# Mutations in a minibinder against a bacterial SMI1/KNR4 family protein

The site on this bacterial SMI1/KNR4 family protein posed a mixed chemical problem. Tyrosine, leucine and exposed backbone lay among charged side chains, many of them acidic, so a binder had to cover nonpolar surface while accommodating polar groups that would otherwise face water.

Target sequence: MSNQMNFELPKLYDKFLSELGETGEFVIEDSGIVLYSKEDLVERNTTYEIEEWEPDFFMIGQEGDLAFFLKKNCDDTVYMNDLGALGSVEMNPVASDIYEFIQRAGEDFDGMRKMDIII

Starting binder, 70 residues: PSEEERREWEEELEFKRRFVDRIVEDKESQVYEIFMNLVGMVERFIKKGRDAREPLRIMESYIRRRILGQ

Predicted complex (target, then binder):
């Protein structure tokens, strides 16, 4: 079974999805990050084979090659990783919940992008 | 996808591979390893008969961000 919507969603993310509705993606202003609607979650996770590479997580959005995740059956922590690094580079926590994530991404996406980079 | 579309995607992939191979000197670097994982993703989409335009755009984004520093 690879239907990731059959696990319990984090509390605040579930609330966010209820507010967003069934269709139409959410784009965080000034960042270009797209957060998927509920109807798209299964298809997006299947398309990028998240169950194969990161079975404990599910993908909730992306900006280009940067993807954002929640951990299944866990708290509301939002994680970030490069799509090419799944399975080999540890997930980077970037916010305590989806609402903090949206606020921070809208205010300083460049700062958020640099949290995972070792120059 | 049509046979022509598959060829176009394969040609775009090969162009990106040659470009990155020329400018990334350390083929054992993490940057190159991640790029080659993205090459594998595009190849899997094409092999499975799926539309590879999105994973090609993901690869382009990675090249700009991590390889070109844009």
């Amino acid at each position: 079974m690879s239907n990731q919507m059959n696990f319990e969603l984090p509390k605040l993310y579930d609330k966010f999805l209820s507010e967003l509705g069934e269709t139409g993606e959410f784009v965080i202003e000034d960042s270009g990050i797209v957060l998927y609607s509920k109807e798209d979650l299964v298809e997006r996770n299947t398309t990028y084979e998240i169950e194969e590479w990161e079975p404990d997580f599910f993908m909730i959005g992306q900006e280009g090659d940067l993807a954002f995740f929640l951990k299944k059956n866990c708290d509301d922590t939002v994680y970030m990783n490069d799509l090419g690094a799944l399975g080999s580079v540890e997930m980077n926590p970037v916010a305590s919940d989806i609402y903090e994530f949206i606020q921070r991404a809208g205010e300083d996406f460049d700062g958020m992008r640099k949290m995972d980079i070792i120059i | 996808p049509s046979e022509e579309e598959r060829r176009e995607w394969e040609e775009e992939l090969e162009f990106k591979r040659r470009f990155v191979d020329r400018i990334v000197e350390d083929k054992e670097s993490q940057v190159y390893e991640i790029f080659m994982n993205l090459v594998g993703m595009v190849e899997r989409f094409i092999k499975k008969g799926r539309d590879a335009r999105e994973p090609l755009r993901i690869m382009e984004s990675y090249i700009r961000r991590r390889i070109l520093g844009q």

The binder met the site with its second and third helices. Each design was made from the best one so far, called the baseline, and compared with it. All structures and outcomes here were computed, and remain plausible predictions that no measurement has verified.

## Arg44Lys

Arg44Lys scored far below the baseline. In helix 2, the binder's Arg44 had formed a salt bridge with target Glu49, whereas the lysine variant could not be placed reliably on the target. Since lysine kept the charge, arginine's longer reach or broader hydrogen-bonding group may have mattered.

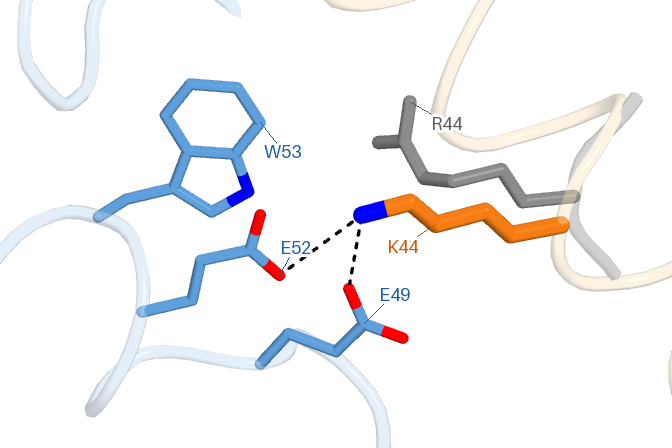
Binder mutation Arg44Lys, with the old side chain in gray, the new one in orange, and target Glu49, Glu52 and Trp53 in blue. Only one of the repeated predictions is pictured each time, with dashes for its possible hydrogen bonds; the discussion ignores those that don't recur across predictions.

## Ile34Leu

Ile34Leu was predicted to bind more weakly than the baseline. Both isomers rested against target Gly84 and Ala85 from helix 2, so the contacts did not explain the loss. Isoleucine's branching may simply have fitted these small residues better.

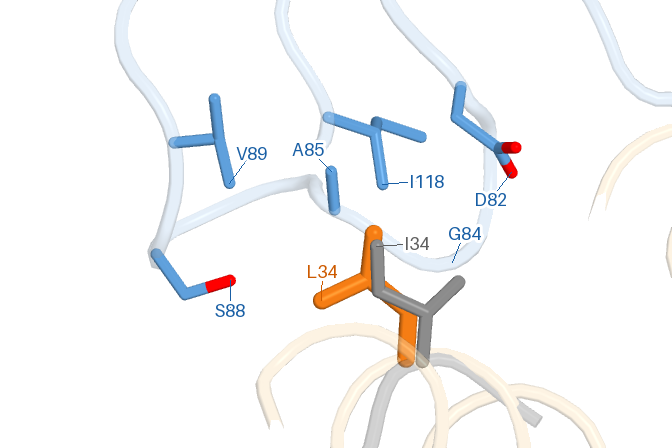
Ile34Leu beside target Asp82, Gly84, Ala85 and Val89.

## Tyr62Arg

The predicted effect of Tyr62Arg was strongly negative. The binder's Tyr62, in helix 3, had lain against target Asp65, and with arginine no dependable binding arrangement emerged. A positive charge might seem suited to an acidic neighbor, but the flat ring apparently offered something more useful.

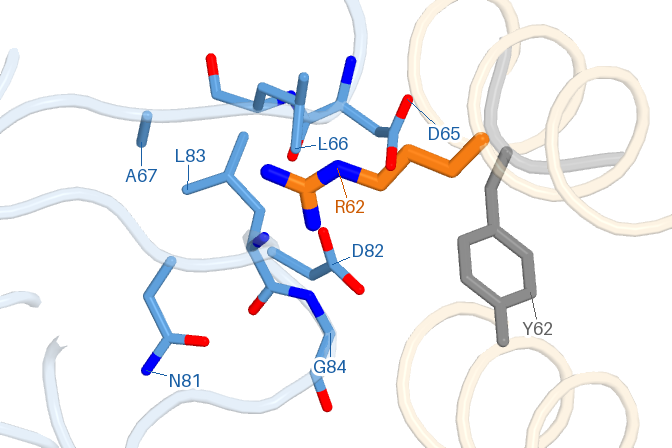
Tyr62Arg overlaid on the earlier design's pose, near target Asp65, Leu66 and Asp82.

## Ile34Asn/Glu54Tyr

Ile34Asn/Glu54Tyr scored below the baseline. The binder's Asn34 still touched target Gly84 and Ala85. In helix 3, Glu54 had made a salt bridge with target Arg44 and both packed against and hydrogen-bonded to target Tyr48, while the tyrosine replacing it found no lasting partner. Either the lost charge pair or the added polarity at binder position 34 could have been responsible.

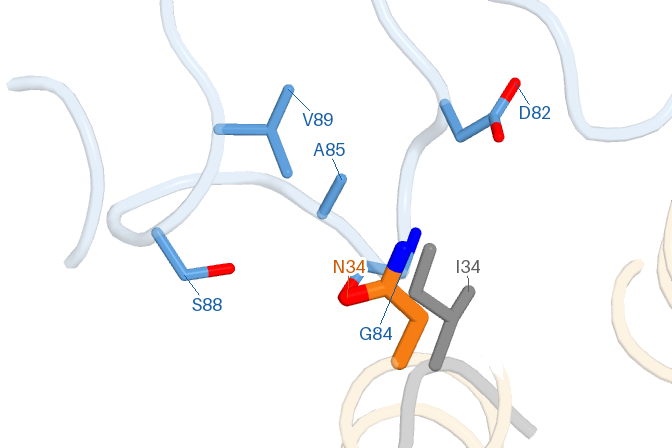
Ile34Asn with target Asp82, Gly84, Ala85 and Ser88.

## Ile58Tyr

By the model, Ile58Tyr was much less likely to bind. Ile58 of binder helix 3 had nestled among target Tyr48, Asp65 and Leu83, and the variant's position on the target became uncertain. A bulky phenol ring was probably too large for that space.

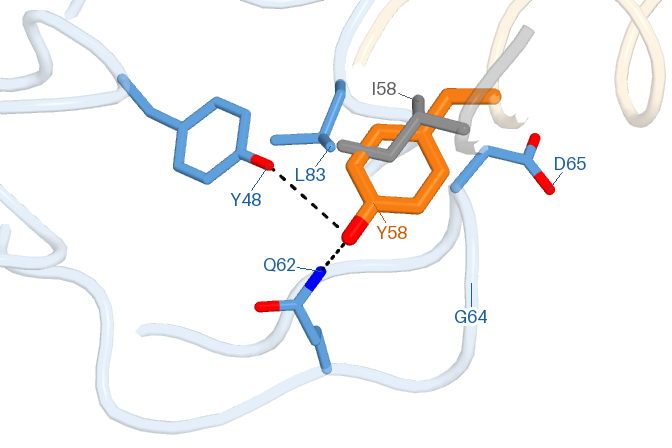
Ile58Tyr among target Tyr48, Gln62, Asp65 and Leu83.

## Ile34His/Tyr62Glu

Ile34His/Tyr62Glu was predicted to bind far more weakly. The binder's Ile34 had covered target Gly84 and Ala85, and its Tyr62 had covered target Asp65; the variant gave no trustworthy complex. Glutamate may have been repelled by the aspartate, although a poor fit of histidine could also have contributed.

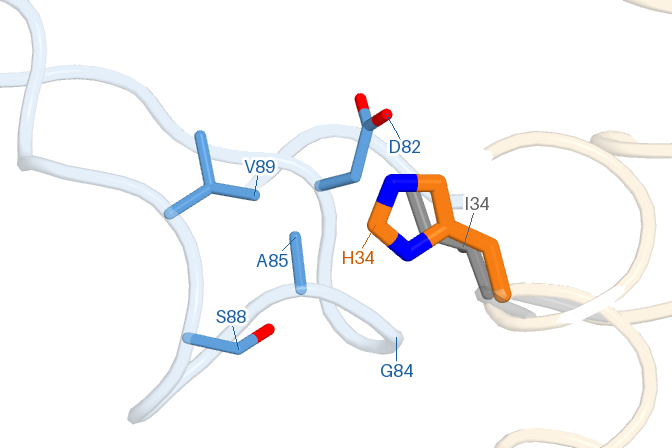
Ile34His superimposed on the earlier design's pose, with target Asp82, Gly84 and Ala85.

## Phe45Lys/Arg50Lys

Phe45Lys/Arg50Lys had a large negative predicted effect. Phe45 in binder helix 2 had leaned on target Thr47, which the binder's loop residue Arg50 only grazed. With both lysines, the model could not dock the binder with confidence. Trading a ring for a flexible, charged chain was a plausible cause, but the mutations were not tested separately.

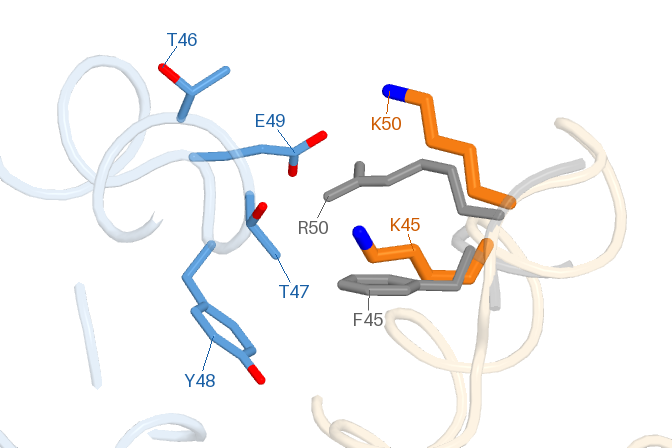
Phe45Lys/Arg50Lys laid over the earlier design's pose, beside target Thr46, Thr47, Tyr48 and Glu49.

## Ile58Met/Arg65Lys

Ile58Met/Arg65Lys scored far below the baseline. In helix 3, the binder's Arg65 had formed salt bridges with target Asp65 and Asp82 and lain against target Leu66 and Arg113, while its Ile58 met target Tyr48, Asp65 and Leu83. No reliable pose remained. Lysine may have spanned the aspartates less well, or flexible methionine may have packed less snugly.

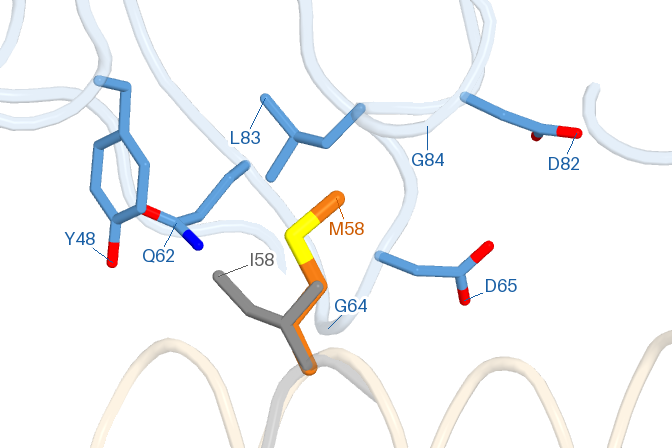
Ile58Met overlaid on the earlier design's pose, among target Tyr48, Asp65 and Leu83.

## Glu54Asp/Ile58Val

Glu54Asp/Ile58Val was predicted to bind more tightly and became the baseline. The binder's Asp54 kept the salt bridge to target Arg44 but gave up glutamate's hydrogen bond and packing with target Tyr48. Its Val58 touched target Tyr48, Asp65 and Leu83, as isoleucine had.

Each mutation removed a carbon while preserving chemical character, which may have let helix 3 settle more comfortably. The contacts alone did not account for the gain, and neither mutation could be credited individually.

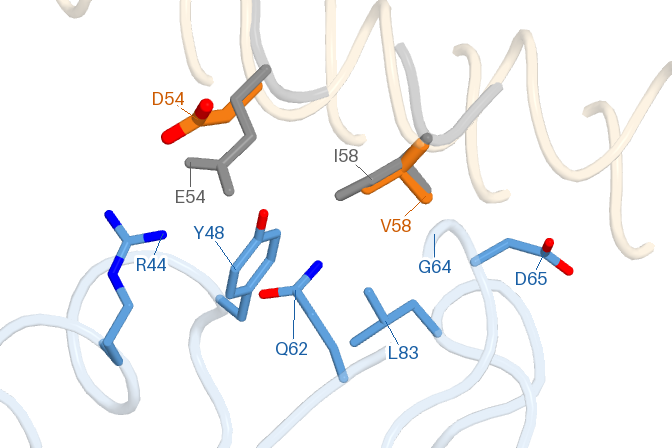
Glu54Asp/Ile58Val with target Arg44, Tyr48, Asp65 and Leu83.

## Arg50Gly/Tyr62Phe

Arg50Gly/Tyr62Phe scored below the new baseline. There, the binder's Arg50 had packed against target Thr47 and hydrogen-bonded to its backbone, whereas glycine made no persistent contact. Binder Phe62 stayed against target Asp65, as tyrosine had, but binder Arg65 lost its packing with target Leu66. The cost could have come from the missing loop contact, a looser loop or removal of the tyrosine hydroxyl.

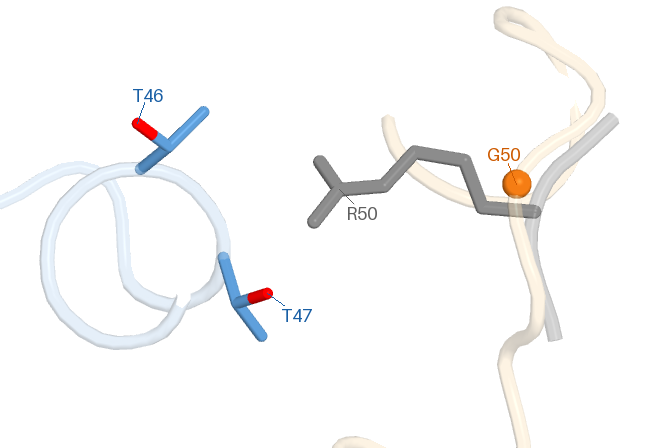
Arg50Gly next to target Thr46 and Thr47.

## Gln30Met/Arg44Tyr

Gln30Met/Arg44Tyr made binding much less likely, by the model. In helix 2, the binder's Gln30 had only brushed target Val89, Ile118 and Ile119, while its Arg44 paired with target Glu49. The variant had no well-defined placement. Losing that arginine was the likelier cause, given Arg44Lys, although an effect of methionine could not be excluded.

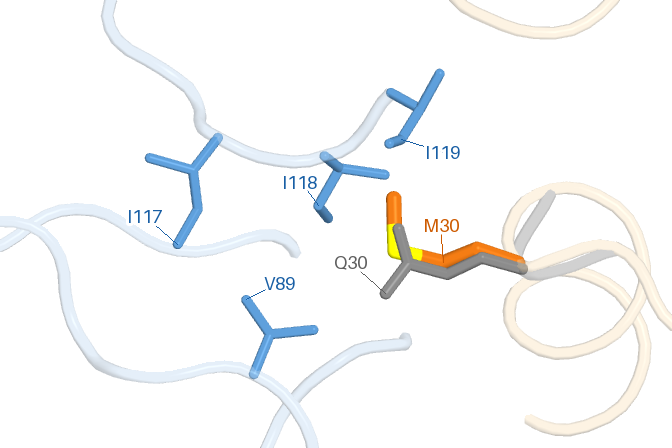
Gln30Met superimposed on the earlier design's pose, near target Val89, Ile117, Ile118 and Ile119.

## Asp54Trp

For Asp54Trp, predicted binding was far weaker. The mutation removed the binder carboxylate that had paired with target Arg44, and the model no longer settled on a credible complex. Together with the earlier design containing tyrosine here, this suggested that the position suited an acid better than a large aromatic group.

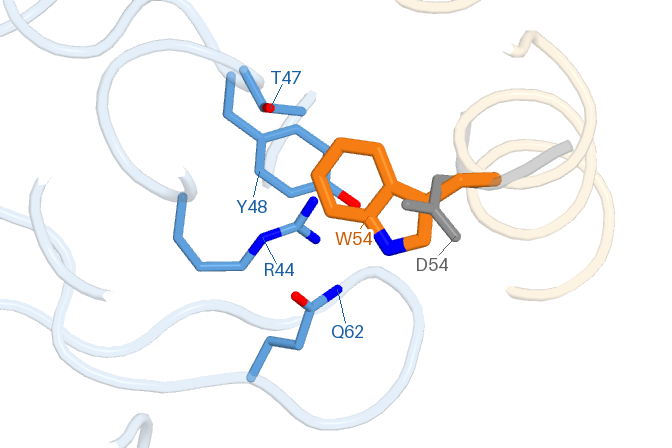
Asp54Trp laid over the earlier design's pose, with target Arg44, Thr47, Tyr48 and Gln62.

## Tyr62Arg on the Glu54Asp/Ile58Val baseline

Tyr62Arg scored far below this baseline too. The binder's tyrosine had still rested on target Asp65, and arginine again left the docking uncertain. The shorter side chains elsewhere in helix 3 evidently did not make charge an adequate substitute for the ring.

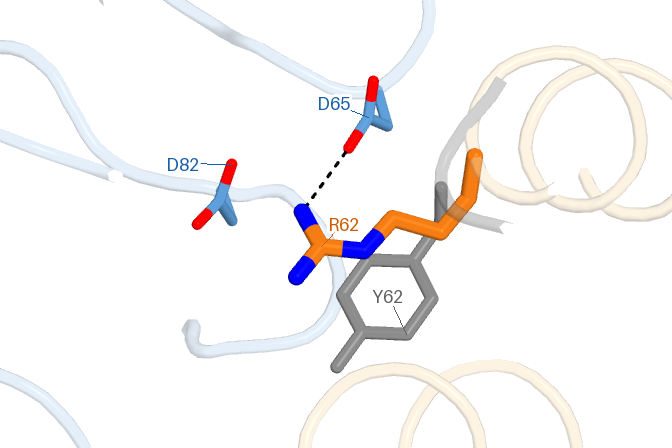
Tyr62Arg beside target Asp65 and Asp82.

## Ser61Met

Ser61Met scored about level with the baseline and was not carried forward. In helix 3, the binder's Ser61 had touched target Gly64 and Asp65, hydrogen-bonding to the latter's backbone and side chain. Methionine kept only the packing against target Gly64.

Elsewhere, binder Met41 gained contact with target Leu83, and binder Tyr62 with target Asp82. Binder Arg65 exchanged its salt bridge to target Asp82 for one to Glu63 and left target Leu66. These gains and losses may have roughly cancelled.

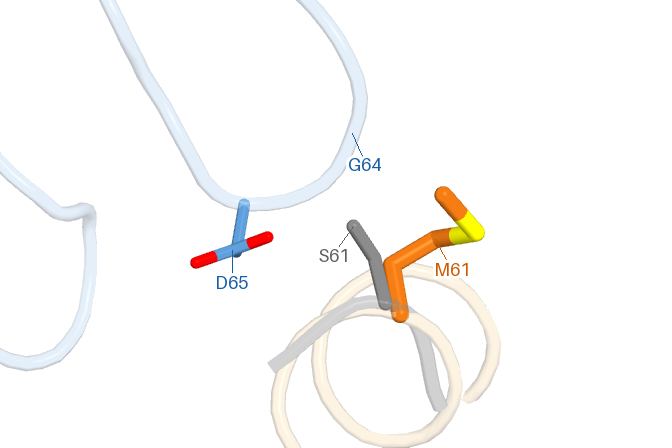
Ser61Met with target Gly64 and Asp65.

## Ile34Asp

The predicted effect of Ile34Asp was large and negative. The binder's isoleucine had contacted target Gly84, Ala85 and Ile118. Aspartate still reached the glycine and alanine but brought a negative charge close to target Asp82. Repulsion, and the cost of shielding a carboxylate from water, probably outweighed a new contact between binder Leu38 and target Leu83.

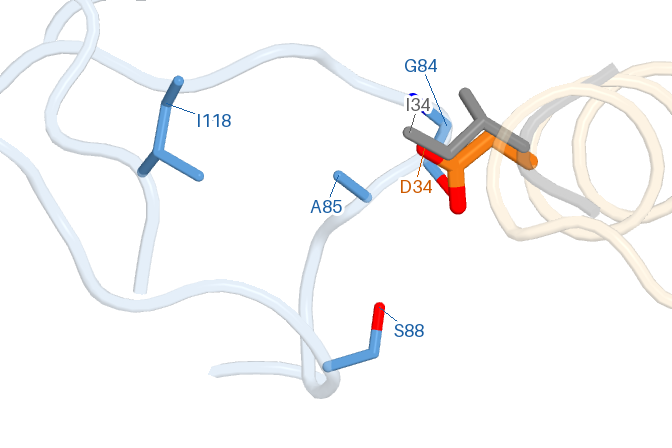
Ile34Asp near target Gly84, Ala85, Ser88 and Ile118.

## Asn37Lys/Val58Ala

Asn37Lys/Val58Ala was predicted to bind much more weakly. In helix 2, the binder's Asn37 had hydrogen-bonded to the backbone of target Gly84; lysine still packed there but bonded to target Ser88 instead. Binder Ala58 retained contact with target Asp65 and lost Tyr48 and Leu83. Binder Leu38 also picked up target Leu83, while binder Arg65 parted from target Leu66. An underfilled nonpolar patch, the lost backbone bond or both could have explained the drop.

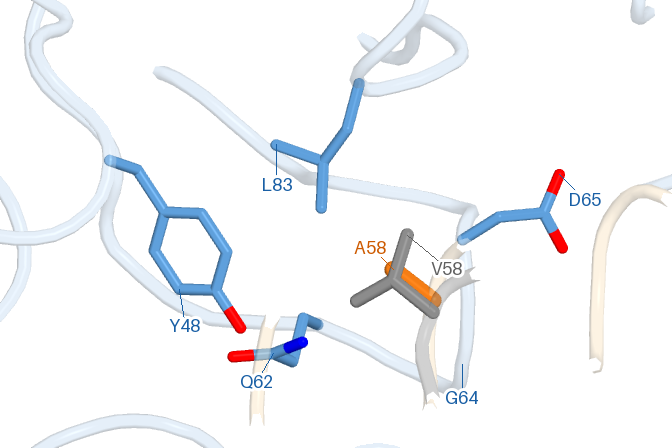
Val58Ala among target Tyr48, Asp65 and Leu83.

## Phe45His

Phe45His scored far above the baseline and replaced it. Where the binder's phenylalanine had simply rested on target Thr47, histidine formed a hydrogen bond to that residue's backbone. A smaller, polar ring probably suited this exposed backbone better than a hydrocarbon one.

Binder Leu38 also gained packing against target Leu83. The improvement came despite the loss of binder Lys48's salt bridge to target Glu49, binder Arg50's hydrogen bond to the target Thr47 backbone, and binder Arg65's contact with target Leu66.

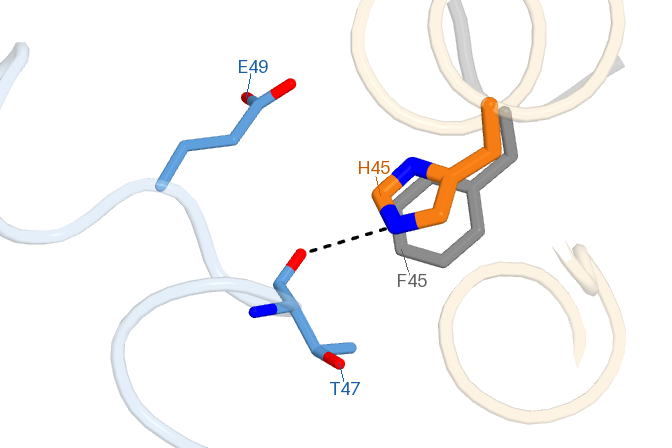
Phe45His beside target Thr47 and Glu49.

## Glu54Asp/Ile58Val with Phe45His

The best design overall carried Phe45His/Glu54Asp/Ile58Val. It scored far above the starting binder, and its interface was predicted with confidence.

Final sequence: PSEEERREWEEELEFKRRFVDRIVEDKESQVYEIFMNLVGMVERHIKKGRDARDPLRVMESYIRRRILGQ

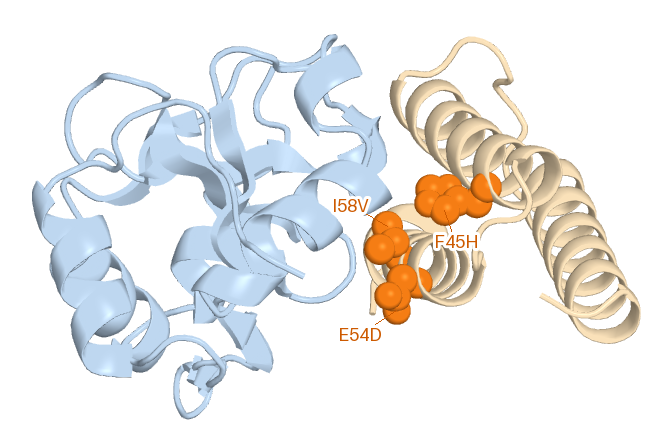
The whole final complex, with the target in pale blue, the binder in pale orange and the Phe45His/Glu54Asp/Ile58Val side chains as orange spheres.

The predictions favored closely fitted, branched nonpolar side chains at the center of the interface. These were isoleucine at binder position 34, over target Gly84 and Ala85, and valine at position 58, against target Tyr48, Asp65 and Leu83, although valine was tested only alongside binder Asp54. The binder's Leu38 and Met41 extended this surface and were never varied.

Around that center, the model preferred particular polar partners: binder Arg44 for target Glu49, binder His45 for the backbone of target Thr47, and an acid at binder position 54 for target Arg44. It also favored keeping binder Tyr62 against target Asp65. Binder Asn37 bonded to the backbone of target Gly84, and binder Arg65 paired with target Asp65, Asp82 and Asp116 despite lying near target Arg113, but the case for retaining each rested on double mutations. Binder position 61 tolerated methionine as well as serine.

The predictions argued against an acid at binder position 34, large aromatics at 54 or 58, and arginine at 62. Even the conservative Arg44Lys and Ile34Leu scored below their baseline, so the predictions favored side chains that matched this site in shape and reach as well as in charge or polarity.